# Reading a nanobody interface, variant by variant

The target is a bacterial DUF493 domain-containing protein, possibly one domain of it: MDFTKLQNLLDEQVNWPEHYQFKFVVKSEKKMQVLELLDEHHVSEKLSRNGKYTSITSKKLLHSSDEVIQVYEKMSKIEGVISL

The starting binder is a 126-residue nanobody: QVQLVESGGGLVQAGGSLRLSCAVSGRISSDSSMGWFRQAPGKEREFVATIRWEVDVTLYADSVKGRFTISRDTAKNMVFLQMNSLKIEDTALYYCAVNLGPYQEFIRSTRMYDYWGQGTQVTVSS

Residues are numbered sequentially along each chain, not by an antibody scheme. Structures and binding changes here reflect a computer model's assessment of each interface, not measurements.

The site combines a helical face of the target, including Lys5, Leu6, Leu9, Glu12 and Tyr72, with nearby Tyr20 and a terminal loop ending in Ser83 and Leu84. The binder's CDR3 loop supplies most starting contacts, while CDR2 reaches target Ser83. Each variant is built on and compared with the parent, the best design so far.

## 1. Positions 103 and 114

Q: In CDR3, Tyr103 packs against target Met1, Phe3, Leu6 and Tyr72, and Asp114 forms a salt bridge with target Lys5. What does Tyr103Ile + Asp114Gln do?

A: It ranks worse, with no reliable pose. Losing the ring, the charge or both could be responsible.

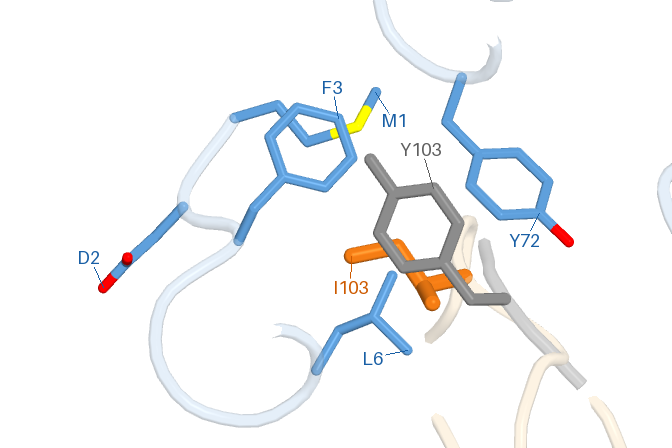
Tyr103Ile near target Phe3, Leu6 and Tyr72, with the old side chain gray, the new one orange and target residues blue. Dashes in these pictures mark polar contacts in a single prediction; the discussion ignores those that don't recur across predictions.

## 2. Positions 111 and 114

Q: CDR3's Arg111 lies against target Leu9 and pairs with Glu12, while Asp114 pairs with target Lys5. How does Arg111Asn + Asp114Tyr fare?

A: The calculation strongly disfavors it and finds no convincing placement. Neither replacement is charged, so the loss of both salt bridges is a plausible cause.

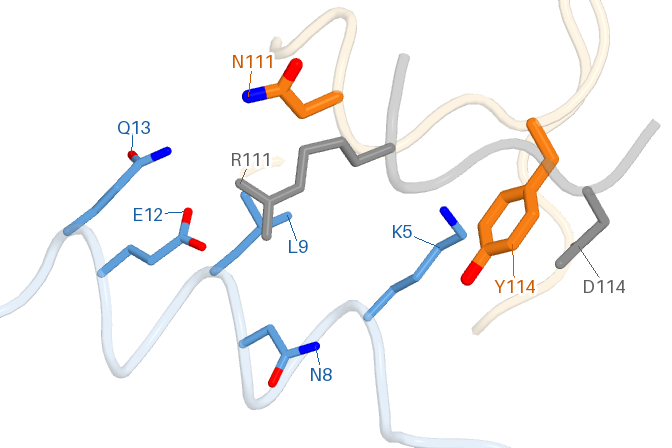
Arg111Asn + Asp114Tyr near target Lys5, Leu9 and Glu12.

## 3. Positions 103 and 114

Q: What if Tyr103Asn + Asp114Arg replaces the ring beside target Phe3, Leu6 and Tyr72, and the partner of target Lys5?

A: The variant ranks far worse, and its pose is uncertain. Asparagine suits a hydrophobic patch poorly, and arginine may repel the target's lysine.

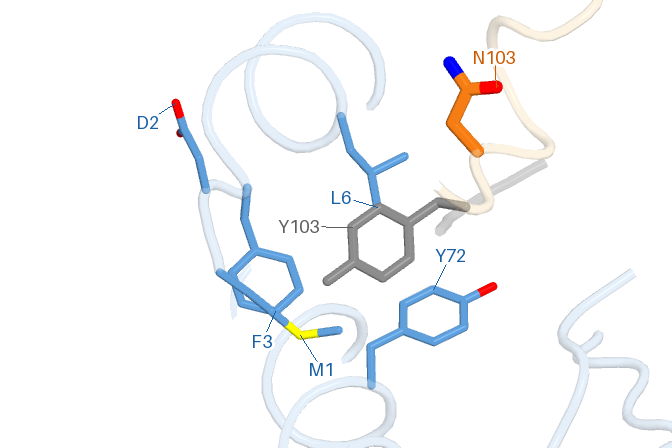
Tyr103Asn, laid onto the parent's pose, near target Phe3, Leu6 and Tyr72.

## 4. Positions 52 and 109

Q: CDR2's Arg52 hydrogen-bonds to the target's Ser83 backbone, and CDR3's Ser109 grazes target Leu9. What follows from Arg52Lys + Ser109Asn?

A: It ranks better and becomes the parent. Lys52 keeps the bond and packs against target Ile82 and Leu84, while Asn109 makes only glancing contact. Binder Asp31 and Val55 also reach Ile82, and Asp31 bonds to the Ser83 backbone. The slimmer lysine may allow a closer fit, though neither change is tested alone.

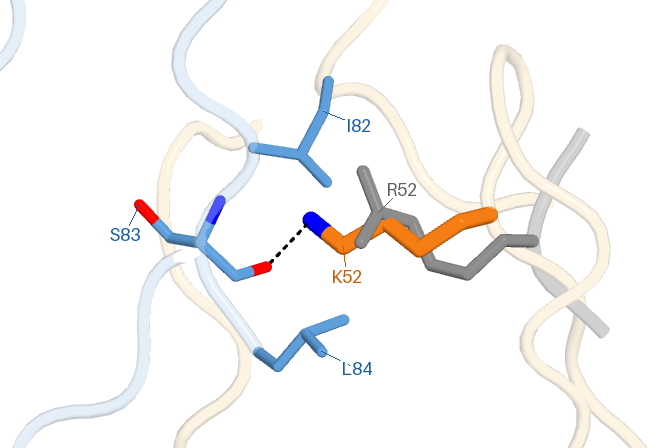
Arg52Lys beside target Ile82, Ser83 and Leu84.

## 5. Positions 31 and 113

Q: CDR1's Asp31 contacts target Ile82 and the Ser83 backbone, while CDR3's Tyr113 brushes target Lys5. How does Asp31Met + Tyr113His compare?

A: By the model, it is less likely to bind. His113 still brushes Lys5, but Met31 only skims target Val81. Losing aspartate's hydrogen bond may contribute.

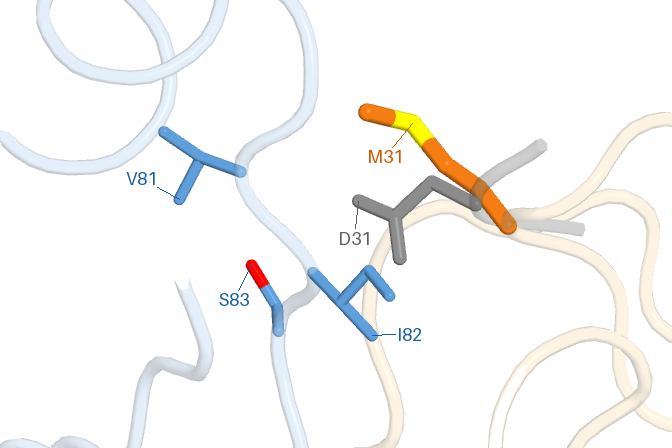
Asp31Met near target Val81, Ile82 and Ser83.

## 6. Positions 31 and 105

Q: Asp31 bonds to target Ser83, and CDR3's Glu105 lies against target Leu6 and hydrogen-bonds to Tyr20 and Tyr72. What about Asp31Leu + Glu105Met?

A: It ranks far worse. Leu31 packs on target Ile82, and Met105 on Leu6 and Tyr20, but both side chains lose their hydrogen bonds. New backbone bonds to target Ser83 apparently cannot compensate.

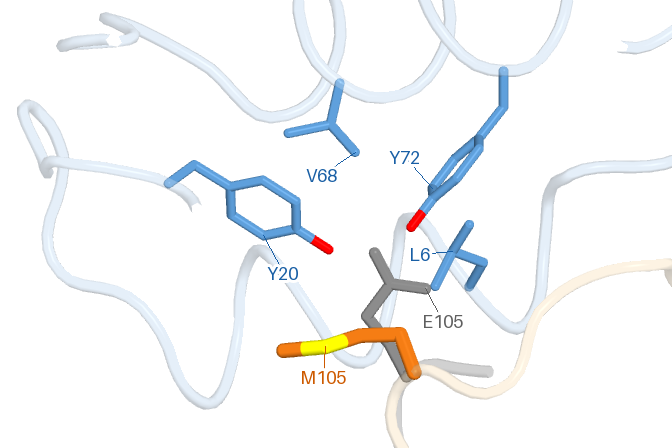
Asp31Leu's companion change, Glu105Met, among target Leu6, Tyr20 and Tyr72.

## 7. Position 55

Q: CDR2's Val55 rests on target Ile82. What does Val55Asp do?

A: The calculation strongly disfavors it. The pose shifts, Asp55 hardly reaches Ile82, and binder Asp31 and Lys52 lose contacts with the terminal loop. A carboxylate is probably costly against this nonpolar surface.

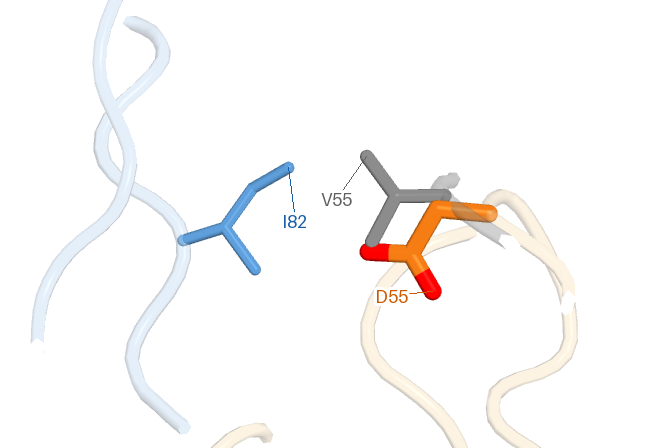
Val55Asp beside target Ile82.

## 8. Position 103

Q: In this parent, Tyr103 packs against target Phe3, Leu6 and Tyr72 and bonds to the Asp2 backbone. How does Tyr103Pro fare?

A: It ranks about the same, and the parent stays. Proline keeps the Leu6 and Tyr72 contacts, although binder Glu105 loses target Tyr20. The aromatic ring thus seems dispensable, which casts suspicion on the Asp114 changes in variants 1 and 3.

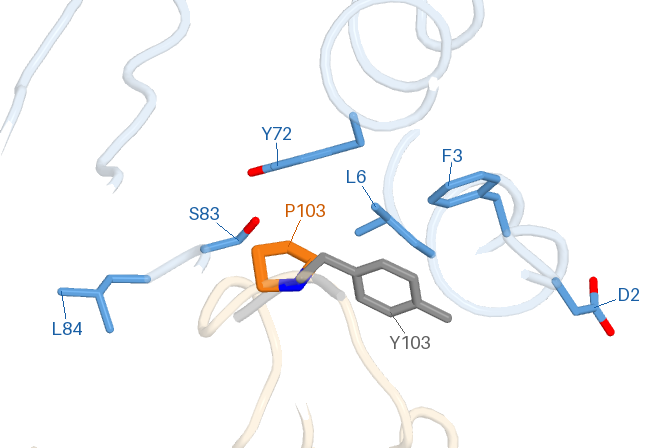
Tyr103Pro near target Phe3, Leu6 and Tyr72.

## 9. Positions 52 and 113

Q: Lys52 contacts target Ile82, Ser83 and Leu84, and Tyr113 grazes target Lys5. What comes of Lys52Arg + Tyr113Phe?

A: It ranks worse. Arg52 keeps Ser83 and Leu84, but both it and binder Asp31 lose Ile82, and Phe113 makes no lasting contact. This fits a preference for lysine without isolating it.

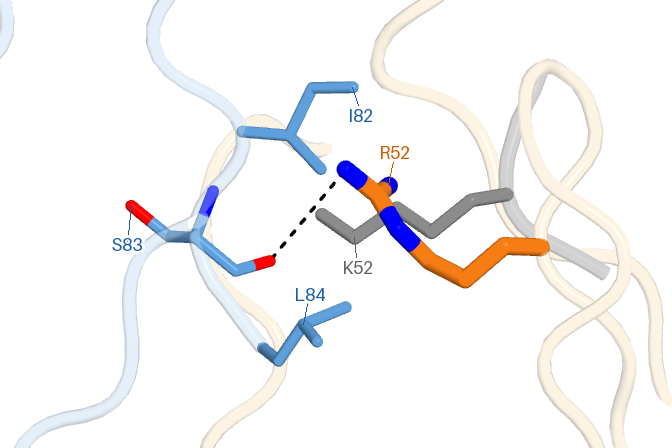
Lys52Arg beside target Ile82, Ser83 and Leu84.

## 10. Positions 52 and 113

Q: With Lys52 against the target's terminal loop and Tyr113 near target Lys5, how does Lys52Ser + Tyr113Trp compare?

A: The calculation disfavors it. Ser52 merely brushes target Leu84, and Trp113 finds no stable partner. Serine is probably too short to reach the Ser83 backbone.

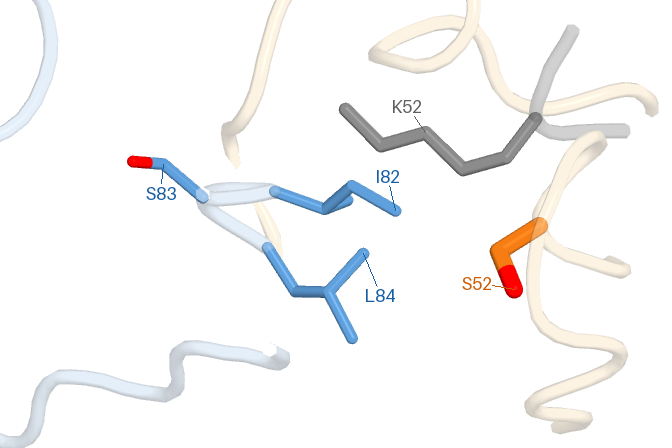
Lys52Ser near target Ile82, Ser83 and Leu84.

## 11. Positions 55 and 104

Q: Val55 packs on target Ile82, and CDR3's Gln104 on target Leu84. What does Val55Ile + Gln104Asn do?

A: The model finds it more likely to bind, making it the parent. Both contacts remain, while Ile55 adds target Val25 and Asn104 adds Ser83. Either the larger hydrophobic group or the shorter amide could improve the fit.

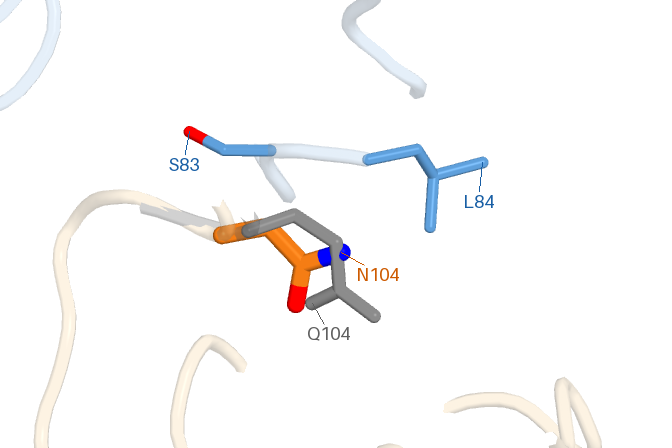
Gln104Asn beside target Ser83 and Leu84.

## 12. Positions 112 and 114

Q: CDR3's Met112 lies across target Lys5, Leu6 and Leu9, and Asp114 pairs with Lys5. What about Met112Trp + Asp114Tyr?

A: It ranks far worse, without a dependable pose. The rings may crowd the helix, and tyrosine cannot form the salt bridge.

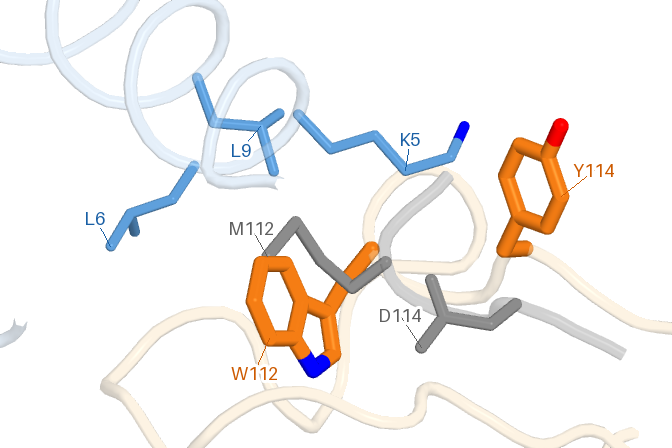
Met112Trp + Asp114Tyr near target Lys5, Leu6 and Leu9.

## 13. Positions 105 and 111

Q: Glu105 bonds to target Tyr20 and Tyr72, and Arg111 pairs with target Glu12. How does Glu105Tyr + Arg111Lys fare?

A: It is disfavored by the calculation. The pose moves, and Tyr105 packs against target Met1, Phe3, Leu6, Tyr72 and Ser83 without glutamate's bonds. Lys111 keeps target Leu9 but loses the salt bridge, and binder Asp31 and Lys52 lose their bonds to Ser83. Broader packing seems not to replace these polar links.

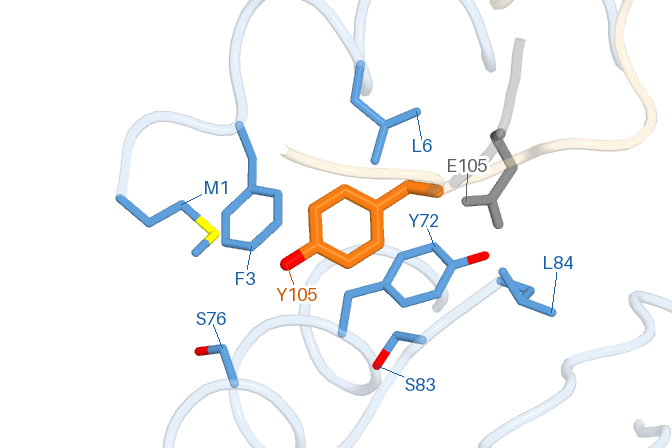
Glu105Tyr among target Phe3, Leu6, Tyr72 and Ser83.

## 14. Position 54

Q: CDR2's Glu54 packs against target Ile82. What follows from Glu54Leu?

A: The calculation favors it, and it becomes the parent. Leu54 touches the same residue, so the gain probably comes from putting a nonpolar group instead of a charge against isoleucine.

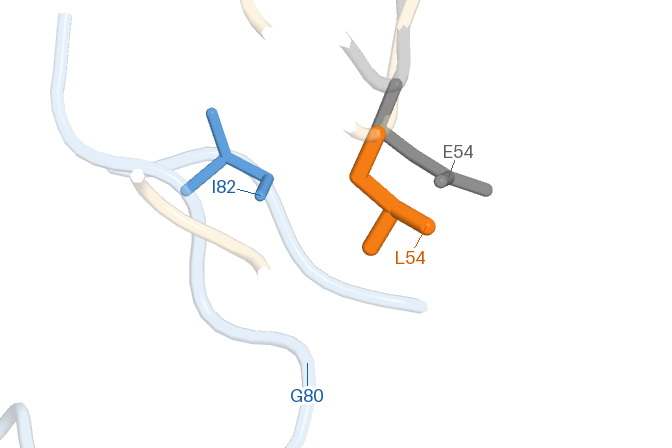
Glu54Leu near target Gly80 and Ile82.

## 15. Positions 105 and 106

Q: Glu105 bonds to target Tyr20 and Tyr72, while neighboring Phe106 packs against target Leu6, Leu9, Leu10 and Gln13. What does Glu105Phe + Phe106Ser do?

A: It is much less likely to bind, by the model, and no trustworthy pose emerges. The changes remove both a hydrogen-bonding group and a hydrophobic anchor, and either loss could matter.

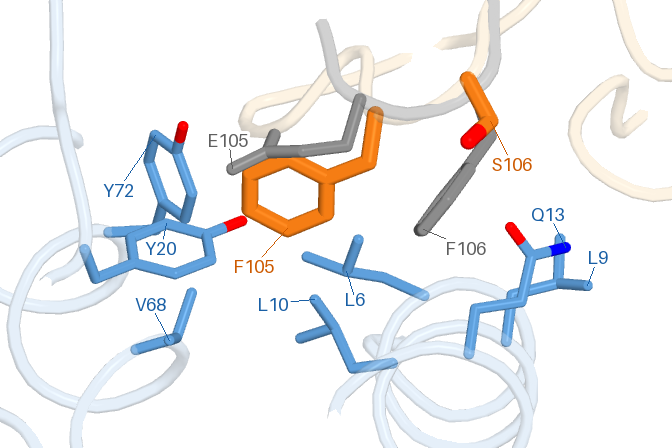
Glu105Phe + Phe106Ser, laid onto the parent's pose, near target Leu6, Leu9, Tyr20 and Tyr72.

## 16. Positions 103 and 114

Q: Tyr103 rests on target Phe3, Leu6 and Tyr72, and Asp114 pairs with target Lys5. How does Tyr103Ile + Asp114Glu compare?

A: It ranks far worse. Ile103 keeps Phe3 and Leu6 but loses Tyr72, and Glu114 scarcely reaches Lys5. The salt bridge may depend on side-chain length as well as charge, though isoleucine could share the blame.

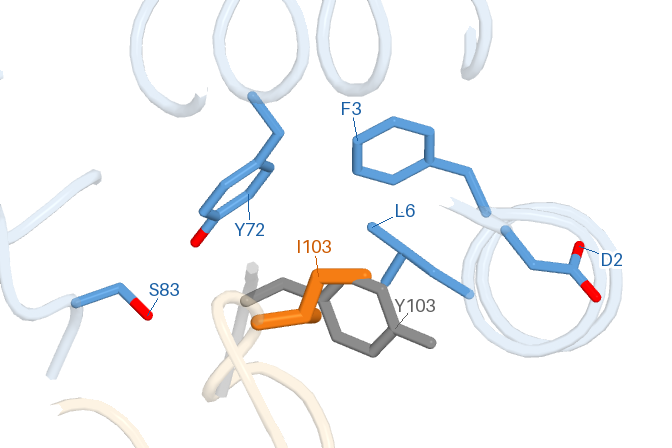
Tyr103Ile near target Phe3, Leu6 and Tyr72.

## What the target wants

The best design is variant 14, carrying Arg52Lys + Glu54Leu + Val55Ile + Gln104Asn + Ser109Asn. It ranks far better than the start, and its interface is confidently predicted.

Its sequence is: QVQLVESGGGLVQAGGSLRLSCAVSGRISSDSSMGWFRQAPGKEREFVATIKWLIDVTLYADSVKGRFTISRDTAKNMVFLQMNSLKIEDTALYYCAVNLGPYNEFIRNTRMYDYWGQGTQVTVSS

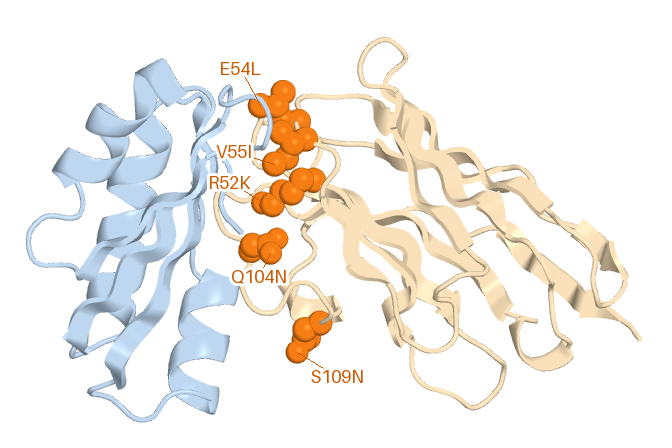
The final complex, with the target pale blue, the binder pale orange and side chains that differ from the start as orange spheres.

Around target Ile82, the predictions favor nonpolar side chains at binder positions 54 and 55 over acidic ones. They also favor keeping binder Asp31 and Lys52, which hydrogen-bond to the target's Ser83 backbone.

On the helical face, they favor retaining the binder's Glu105 for target Tyr20 and Tyr72, Arg111 for Glu12, and Asp114 for Lys5. Hydrophobic Phe106 and Met112 cover target Leu6 and Leu9, while binder position 103 accepts tyrosine or proline.

Most of these preferences come from paired changes, so individual contributions remain uncertain. Together, the predictions argue against trading hydrogen bonds or salt bridges for bulk, or assuming that a side chain of the same charge will preserve them.